The target is archease from a candidate-phyla bacterium.

Target sequence: MEYRLLDDTGDLGIEVKGEDFSKLFENLGNSIYDIMLKREDVFISKIERDTLKEDSLEDLLIKFSNMIIYKLECKRFVGKIVKADFKKSKKFFVVDYKIFGERFVPSRHFIKNVFKAATYHNFEMVEDEKYKKVKIYFDL

Starting nanobody, numbered sequentially rather than by an antibody scheme: QVQLQESGGGLVQAGGSLRLSCAVSGISVSYFLMYWYRQAPGKQRELVAIIWRGGPTDYADSAKGRFTISRDNTKNTVYLQMDNLKPEDTAVYYCNALLGLRNYWGQGTQVTVSS

Computed backbone of the complex, before any changes:
């Protein structure tokens, strides 16, 4: 299990870990899809990919999370596998992502939960030699 | 307290039309991902139509071209317009609303299509 649900009133939080930042982004993305939908019913026929850039890691993590929510709600894209490649340049934090999945199919896909947005509320990040950890809360 | 109340079901001849309504109370319908499901006797419940919070709609193959889901925010109501009804559309139709972790169901309304 790559994530842990956090007990909170009115909002849903998740705690996600990774060995490095690339794995952290991958685990975060996969966790969000696992919470939102029944991933075992999703097939792979399409890849959504792009590069996201921000001045801070917190902003990048929140932007990445909101991108996933946007793709479901607005593009009706359902993700099965998230891959990510994280880079830090002098001034920027960058993630190149690929999301393997497909267009929503009403007869086959099941939406378990919907979110309005990932928020900065109670955001936490821990970094040490062994792992990176993030807590992110979602508005419902 | 959020509650869903379906109405508009009944008996109709094949080729006819019905409009189902799902009145939502307690919170604005615009916050929900809204569904219509149906369940025929001895069958599993199946999705018929979905209206996403932003307005896009999707339909099961059996409903495409004949059924239309819509939302009226001023009446806080979701509709299912069913045209060119067939006997195989006979089922109890359920309204379903999803917000975050919470899933709300109506009691269902019977639609019976005679040949």
């Amino acid at each position: 299990m790559e994530y842990r649900l956090l007990d909170d009133t009115g909002d849903l939080g998740i705690e996600v870990k990774g060995e490095d930042f690339s794995k952290l982004f991958e685990n975060l993305g996969n966790s969000i899809y696992d919470i939102m939908l029944k991933r075992e019913d999703v097939f792979i026929s399409k890849i959504e990919r792009d590069t996201l850039k921000e001045d801070s890691l917190e902003d990048l993590l929140i932007k990445f999370s909101n991108m996933i929510i946007y793709k479901l709600e607005c593009k009706r894209f359902v993700g099965k596998i998230v891959k990510a490649d994280f880079k830090k340049s002098k001034k920027f934090f960058v993630v190149d992502y690929k999301i393997f999945g497909e267009r929503f199919v009403p007869s086959r896909h099941f939406i378990k939960n919907v979110f309005k947005a990932a928020t900065y509320h109670n955001f936490e990040m821990v970094e040490d030699e062994k792992y990176k950890k993030v807590k992110i809360y979602f508005d419902l | 307290q959020v509650q869903l109340q379906e109405s508009g079901g009944g008996l109709v001849q094949a080729g006819g039309s019905l409009r189902l309504s799902c009145a939502v109370s307690g919170i604005s319908v615009s916050y929900f991902l809204m569904y219509w499901y149906r369940q025929a006797p001895g069958k599993q419940r199946e999705l018929v139509a979905i209206i996403w919070r932003g307005g896009p709609t999707d339909y099961a193959d059996s409903a495409k071209g004949r059924f239309t889901i819509s939302r009226d925010n001023t009446k806080n109501t979701v509709y299912l317009q069913m045209d060119n009804l067939k006997p195989e559309d006979t089922a109890v139709y359920y309204c379903n609303a999803l917000l975050g972790l919470r899933n709300y169901w109506g009691q269902g309304t019977q639609v019976t299509v005679s040949s």

Every structure here is a prediction, and every binding outcome is inferred from those structures rather than measured.

## Candidate 1

The first mutation puts threonine in place of Leu98, a binder CDR3 residue that lies against target residues Ile111, Lys112, Asn113 and Val114. Predicted binding is weaker, so the starting design remains the parent.

Of that stretch, Thr98 reaches only Asn113. Binder Tyr35 and Leu101 gain hydrogen bonds to the target, but these apparently cannot replace leucine's hydrophobic contact with Ile111 and Val114.

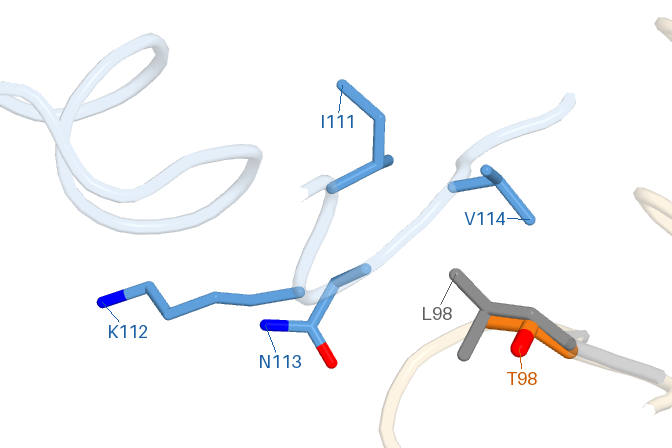
Threonine in place of binder Leu98 near target Ile111 to Val114, with the old side chain gray, the new one orange and the target blue. Here and below, any dashes link polar atoms that lie close in one sampled model; some don't hold up in repeat predictions, and the text doesn't count them.

## Candidate 2

This candidate has leucine in place of Asp58 in CDR2 and asparagine in place of Gly100 in CDR3. Asp58 forms salt bridges with target Arg76 and Arg103 and touches Phe104, while Gly100 only grazes Lys112 to Val114 and Leu140. Predicted affinity is far lower, and neither mutation is kept.

No reliable binding mode emerges. Leucine cannot pair with the arginines, which is a plausible cause, though asparagine may also crowd CDR3.

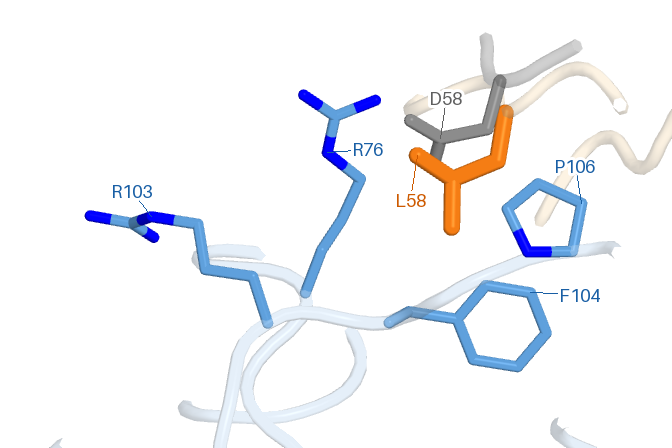
Leucine in place of binder Asp58, with target Arg76, Arg103, Phe104 and Pro106.

## Candidate 3

Serine goes in place of Leu101, whose side chain rests on target Leu12 and Asn113. The candidate is superior by the score and becomes the parent.

Ser101 hydrogen-bonds to Asn113 through its backbone. Meanwhile binder Leu47 loses contact with target Pro106, and Leu98 with Asn113. A smaller residue may let CDR3 settle more comfortably, although the contacts alone do not establish that.

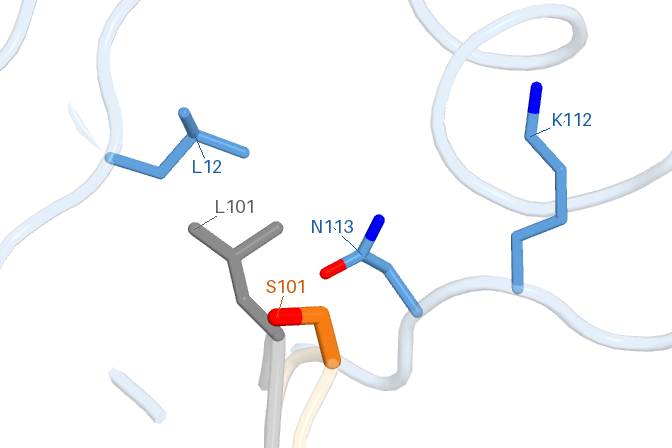
Serine in place of binder Leu101, with target Leu12, Lys112 and Asn113.

## Candidate 4

Here CDR3 takes methionine in place of Leu98 and tyrosine in place of Gly100. In the parent, Leu98 covers target Ile111 and Val114, and Gly100 makes a backbone-to-backbone hydrogen bond with Val114. Predicted binding is much weaker, and the parent stays.

Met98 touches target Ile111 to Asn113, while Tyr100 reaches Leu12, Phe115 and Leu140 and displaces, or at least coincides with the loss of, binder Leu99's contact with Leu140. Both mutated positions let go of Val114, suggesting that the loop has shifted out of its close fit.

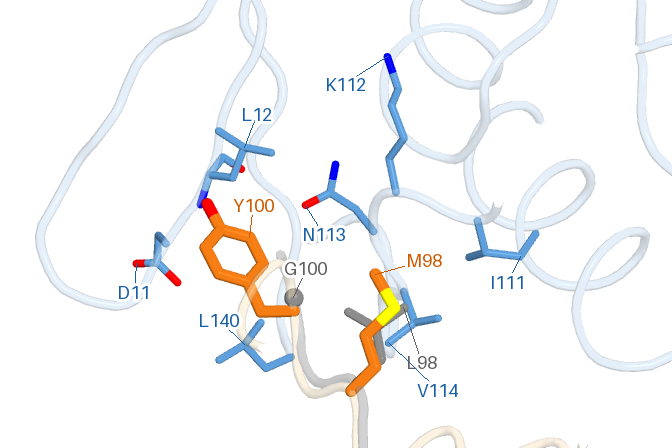
Methionine in place of binder Leu98 and tyrosine in place of Gly100, with target Leu12, Ile111 to Val114 and Leu140.

## Candidate 5

The mutations are arginine in place of Tyr31 in CDR1 and alanine in place of Gly54 in CDR2. Tyr31 has no lasting contact with the target, and Gly54 just brushes Glu73. Predicted affinity is higher, so both pass into the new parent.

Arg31 hydrogen-bonds to the backbone of target Leu140, and Ala54 rests against Glu73. Binder Arg53 trades its salt bridge with Glu73 for a backbone hydrogen bond and also touches Lys116. Both mutated positions now engage the target, so either could account for the gain.

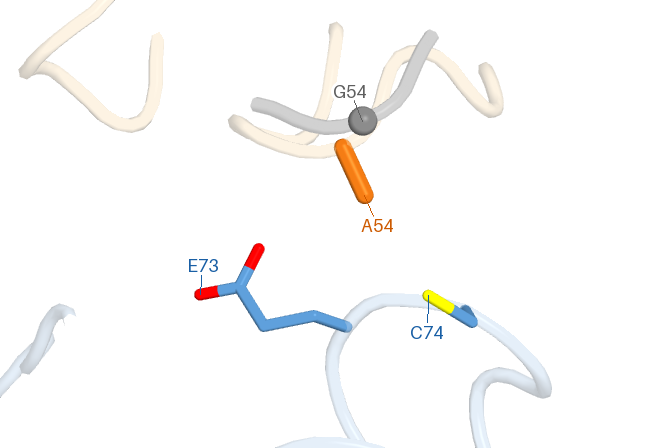
Alanine in place of binder Gly54, with target Glu73 and Cys74.

## Candidate 6

Next comes arginine in place of Trp52, the CDR2 residue that contacts target Leu72, Glu73, Arg76, Phe104 and Ile111. This candidate is far inferior by the score and is dropped.

The complex can no longer be placed with confidence. Tryptophan's broad, flat ring probably suits this largely hydrophobic patch, whereas arginine covers it poorly and brings positive charge close to Arg76.

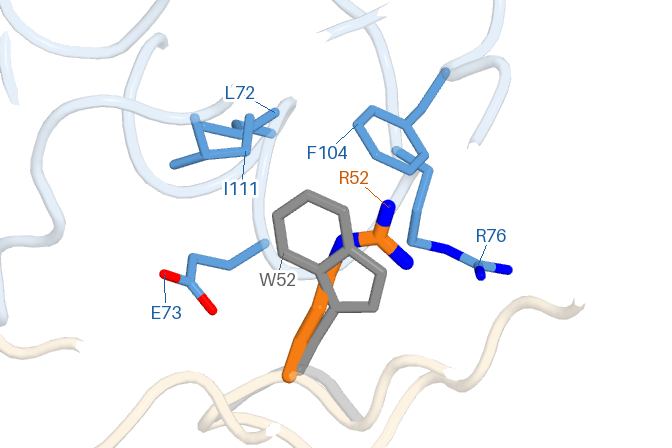
Arginine in place of binder Trp52, overlaid on the parent's pose, with target Leu72, Glu73, Arg76, Phe104 and Ile111.

## Candidate 7

This one combines tryptophan in place of Tyr35, asparagine in place of Pro56, tyrosine in place of Asp58 and threonine in place of Tyr59. Pro56 sits against target Cys74 and Arg76, and Asp58 pairs with Arg76 and Arg103. Tyr35 and Tyr59 only skim Ile111 and Pro106, respectively. Predicted binding is far weaker, leaving the parent unchanged.

The binder's position is uncertain. Removing the Asp58 charge is again a suspect, but the other mutations could contribute.

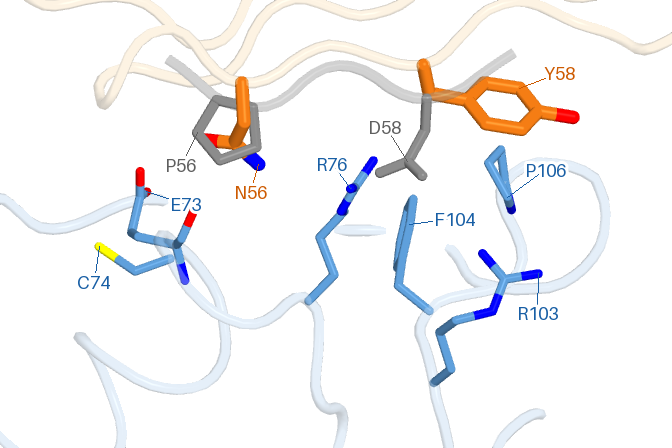
Asparagine in place of binder Pro56 and tyrosine in place of Asp58, with target Cys74, Arg76, Arg103 and Phe104.

## Candidate 8

The binder gets leucine in place of Arg53 and glutamine in place of its own Asn103, which has no steady target contact. Arg53 lies along target Glu73, Val114 and Lys116, with hydrogen bonds to Glu73 and the Phe115 backbone. Predicted affinity is essentially unchanged, and the parent is retained.

Leu53 keeps the backbone bond to Glu73 and the packing on Glu73 and Val114, but loses Phe115 and Lys116. Binder Ala54 adds a backbone bond to Glu73, and Gln103 grazes target Phe110. Position 53 seems able to do without its charge.

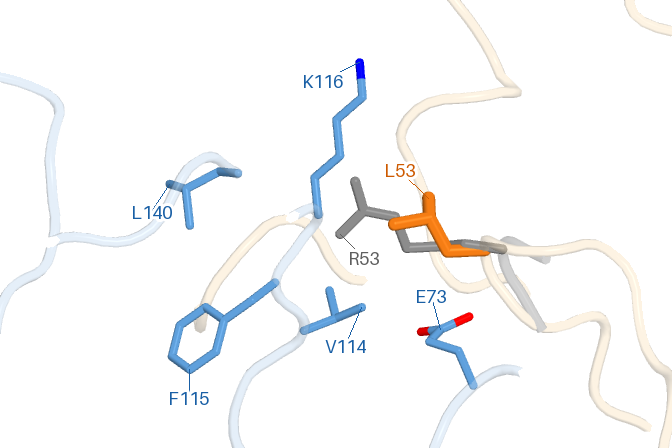
Leucine in place of binder Arg53, with target Glu73, Val114, Phe115 and Lys116.

## Candidate 9

CDR2 now carries glutamine in place of Ile50 and alanine in place of Trp52. Ile50 leans on target Phe104, part of the patch that Trp52 covers. By the score, the result is greatly inferior, and it goes no further.

There is no dependable model of the complex. Alanine would leave the ring's space empty, and glutamine puts a polar group beside Phe104, so both plausibly hurt.

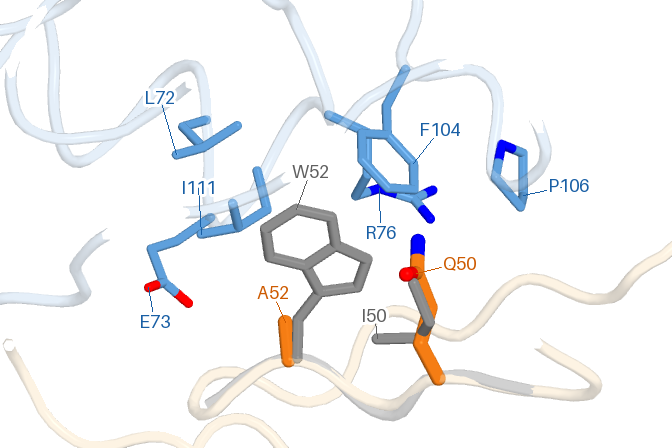
Glutamine in place of binder Ile50 and alanine in place of Trp52, overlaid on the parent's pose, with target Leu72, Arg76, Phe104 and Ile111.

## Candidate 10

The mutations are phenylalanine in place of both Ile50 and Tyr59, isoleucine in place of Leu98 and alanine in place of Ser101. On the target, Ile50 contacts Phe104, Tyr59 barely reaches Pro106, Leu98 meets Ile111 and Val114, and the Ser101 backbone bonds to Asn113. Predicted affinity is much lower, so none is carried forward.

The modelling gives no clear pose and no single culprit. Positions 50 and 98 stay hydrophobic, which hints that shape matters as well as polarity.

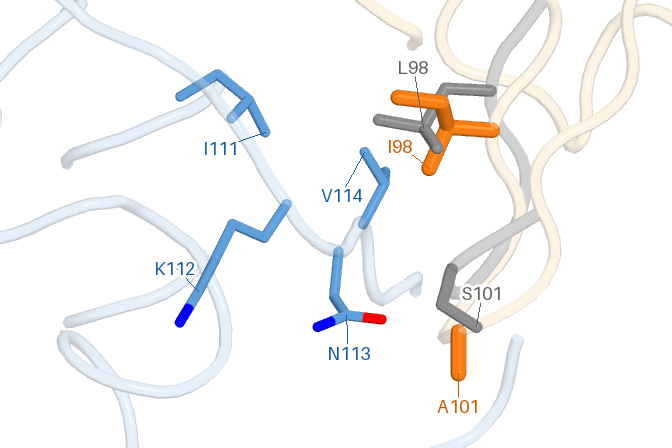
Isoleucine in place of binder Leu98 and alanine in place of Ser101, with target Ile111 to Val114.

## Candidate 11

This candidate places alanine, leucine, tyrosine and glutamate in place of Ile50, Trp52, Arg53 and Thr57, respectively. Ile50 and Trp52 cover the patch around target Phe104, Arg53 spans Glu73 and Val114 to Lys116, and the Thr57 backbone bonds to Arg76. Predicted binding is again far weaker, and the parent stands.

No trustworthy pose is found. Candidate 6 makes the loss of Trp52 a likely contributor, although leucine is not tested alone.

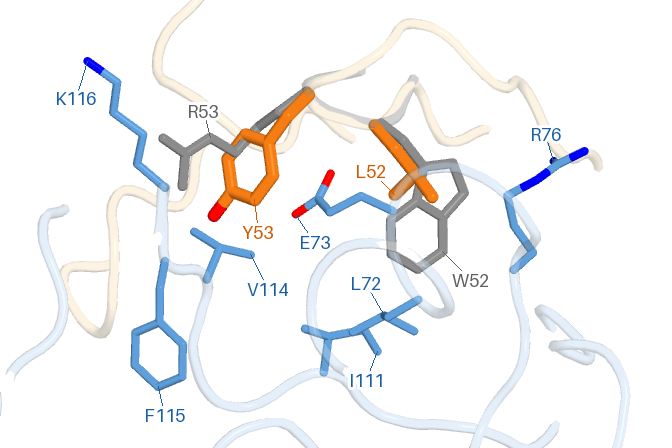
Leucine in place of binder Trp52 and tyrosine in place of Arg53, overlaid on the parent's pose, with target Leu72, Glu73, Arg76, Ile111 and Val114.

## Candidate 12

Alanine goes in place of Arg31 and glutamate in place of Ser101. Arg31 bonds to the backbone of target Leu140, and Ser101 uses its own backbone to bond to Asn113. The pair is inferior by the score and is not kept.

Glu101 preserves the Asn113 bond, whereas Ala31 makes no stable contact. The missing Leu140 bond is the visible loss, though glutamate's size or charge may also cost something.

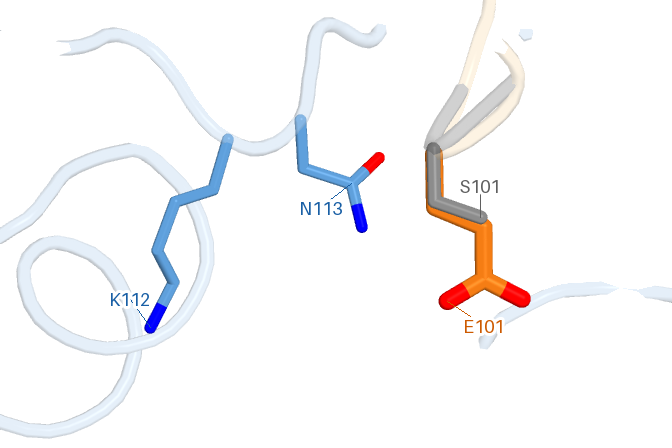
Glutamate in place of binder Ser101, with target Lys112 and Asn113.

## Candidate 13

Here it is tryptophan in place of Arg31, the hydrogen-bond partner of target Leu140, and leucine in place of Tyr59, at the fringe of target Pro106. Predicted affinity is lower, so the parent holds.

Trp31 packs against Leu140 without the hydrogen bond. Leu59 remains marginal, and binder Leu47 regains Pro106. Taken with candidate 12, this suggests that position 31 benefits from arginine's polar reach more than from bulk, though neither candidate isolates it.

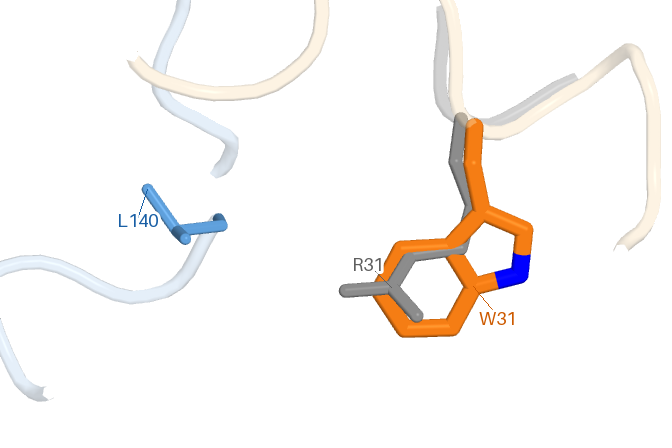
Tryptophan in place of binder Arg31, with target Leu140.

## Candidate 14

Leucine in place of Arg53 and glutamine in place of Asn103 return, joined by alanine in place of Ser28 and arginine in place of Leu99. Arg53 contacts target Glu73 and Val114 to Lys116, and Leu99 touches Leu140. Binder Ser28 and Asn103 have no steady partners. Predicted binding is stronger, and this becomes the parent.

Leu53 keeps the Glu73 backbone bond and packs on Glu73, Val114 and Lys116. Ala54 swaps packing on Glu73 for a backbone bond, Leu47 touches target Pro106, and Gln103 grazes Phe110.

Comparison with candidate 8 points to Ala28, Arg99 or both. Ala28 stays clear of the target while Arg99 packs on Leu140, making arginine the likelier source. Leu140 ends the modelled chain, so its carboxylate might attract positive charge, though no salt bridge is seen.

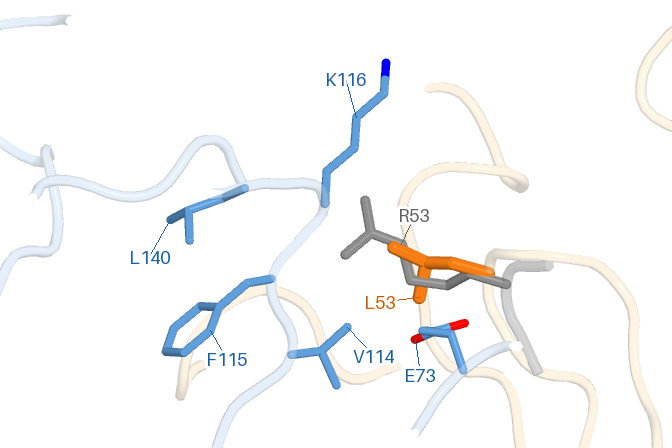
Leucine in place of binder Arg53, with target Glu73, Val114, Lys116 and Leu140.

## Candidate 15

The only mutation is methionine in place of Gly100, whose backbone pairs with that of target Val114. It is inferior by the score, and glycine stays.

Met100 touches Leu140 and binder Ser101 gains a hydrogen bond to Asn113, but the Val114 bond disappears. Binder Leu98 also loses Val114, and Leu53 loses Glu73 and Lys116. As with tyrosine here, a side chain seems to keep the loop from approaching closely.

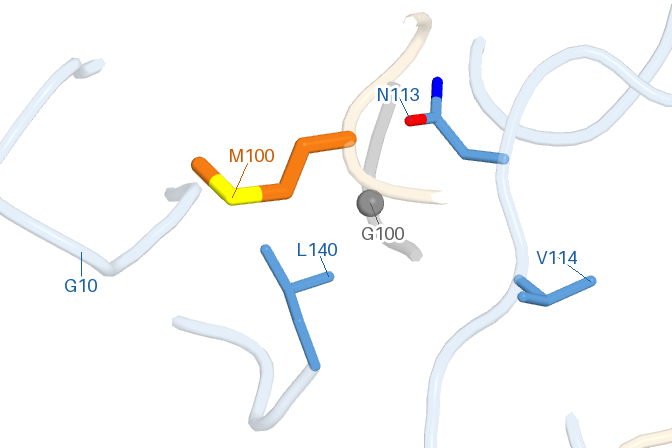
Methionine in place of binder Gly100, with target Asn113, Val114 and Leu140.

## Candidate 16

This candidate has glutamine in place of Tyr35, tyrosine in place of Leu53, alanine in place of Asp58 and arginine in place of Ser101. Tyr35 skims target Ile111, Leu53 contacts Glu73, Val114 and Lys116, and Ser101 bonds to Asn113. Asp58 pairs with Arg76 and Arg103 and touches Pro106. Predicted affinity is far lower, and the set is discarded.

Arg101 gains a salt bridge with target Asp7 and packs on Leu12 and Asn113, while Gln35 has no stable contact. Tyr53 keeps the packing, but positions 53 and 54 lose their backbone bonds to Glu73. Ala58 cannot pair with either arginine, a loss that the new salt bridge probably does not repay.

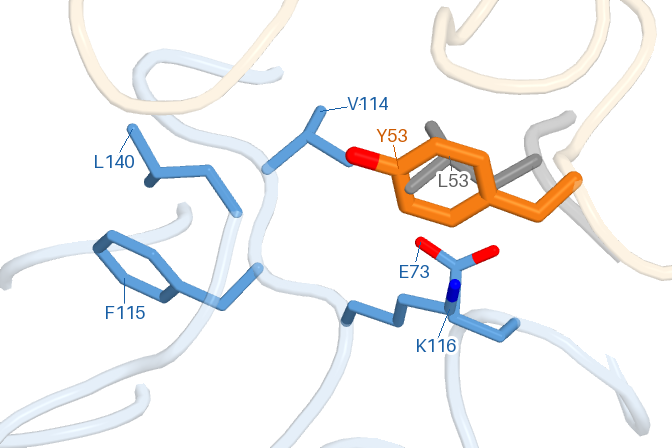
Tyrosine in place of binder Leu53, with target Glu73, Val114, Phe115 and Lys116.

## Candidate 17

Aspartate goes in place of Pro56, which rests on target Arg76. Predicted binding is weaker, so proline remains.

Asp56 keeps that contact and adds a salt bridge to Arg76, but binder Leu53 stops packing on Glu73. Arg76 already has Asp58 as a partner in the parent, so another acid may add little, while proline's rigidity may help shape CDR2.

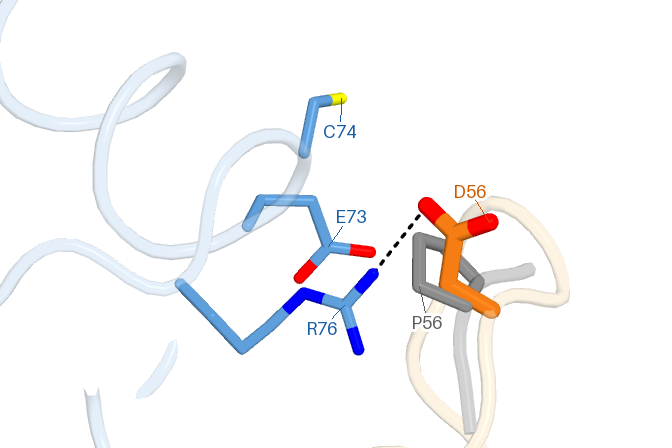
Aspartate in place of binder Pro56, with target Glu73, Cys74 and Arg76.

## What the predictions favor

The best design is candidate 14, with a confidently modelled interface and far stronger predicted binding than the start. It carries Ala28, Arg31, Leu53, Ala54, Arg99, Ser101 and Gln103.

Final sequence: QVQLQESGGGLVQAGGSLRLSCAVSGIAVSRFLMYWYRQAPGKQRELVAIIWLAGPTDYADSAKGRFTISRDNTKNTVYLQMDNLKPEDTAVYYCNALRGSRQYWGQGTQVTVSS

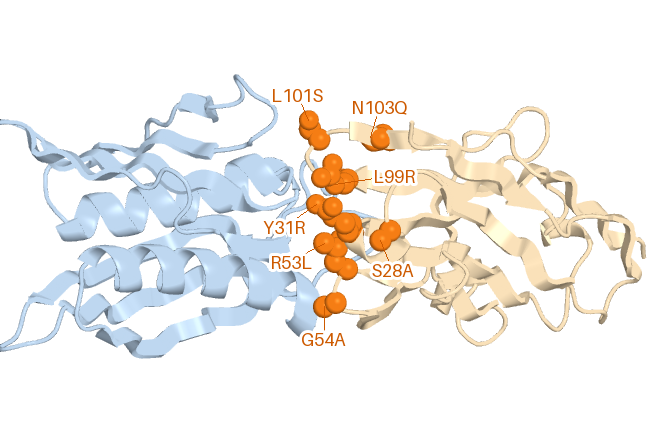
The final complex, with the target pale blue, the binder pale orange and side chains that differ from the start as orange spheres.

The predictions favor a hydrophobic core, with binder Trp52 on the patch formed by target Leu72, Phe104 and Ile111, Ile50 against Phe104, and Leu33 and Leu98 on Ile111 and Val114. Beside it, binder Asp58 supplies an acid for target Arg76 and Arg103. Every candidate lacking that acid fares far worse, though each carries other mutations too.

Backbone hydrogen bonds secure the surroundings: binder positions 53 and 54 to target Glu73, 57 to Arg76, 100 to Val114 and 101 to Asn113. These appear best served by proline at 56, glycine at 100 and a small residue such as serine at 101, while 53 accepts leucine or arginine. Arginines at binder positions 31 and 99 seem to suit the target's Leu140 end.

Avoid replacing Trp52, neutralizing Asp58, making position 98 small and polar, or adding bulk at 100. In these models, a new contact or salt bridge is a poor trade when it disturbs the existing fit.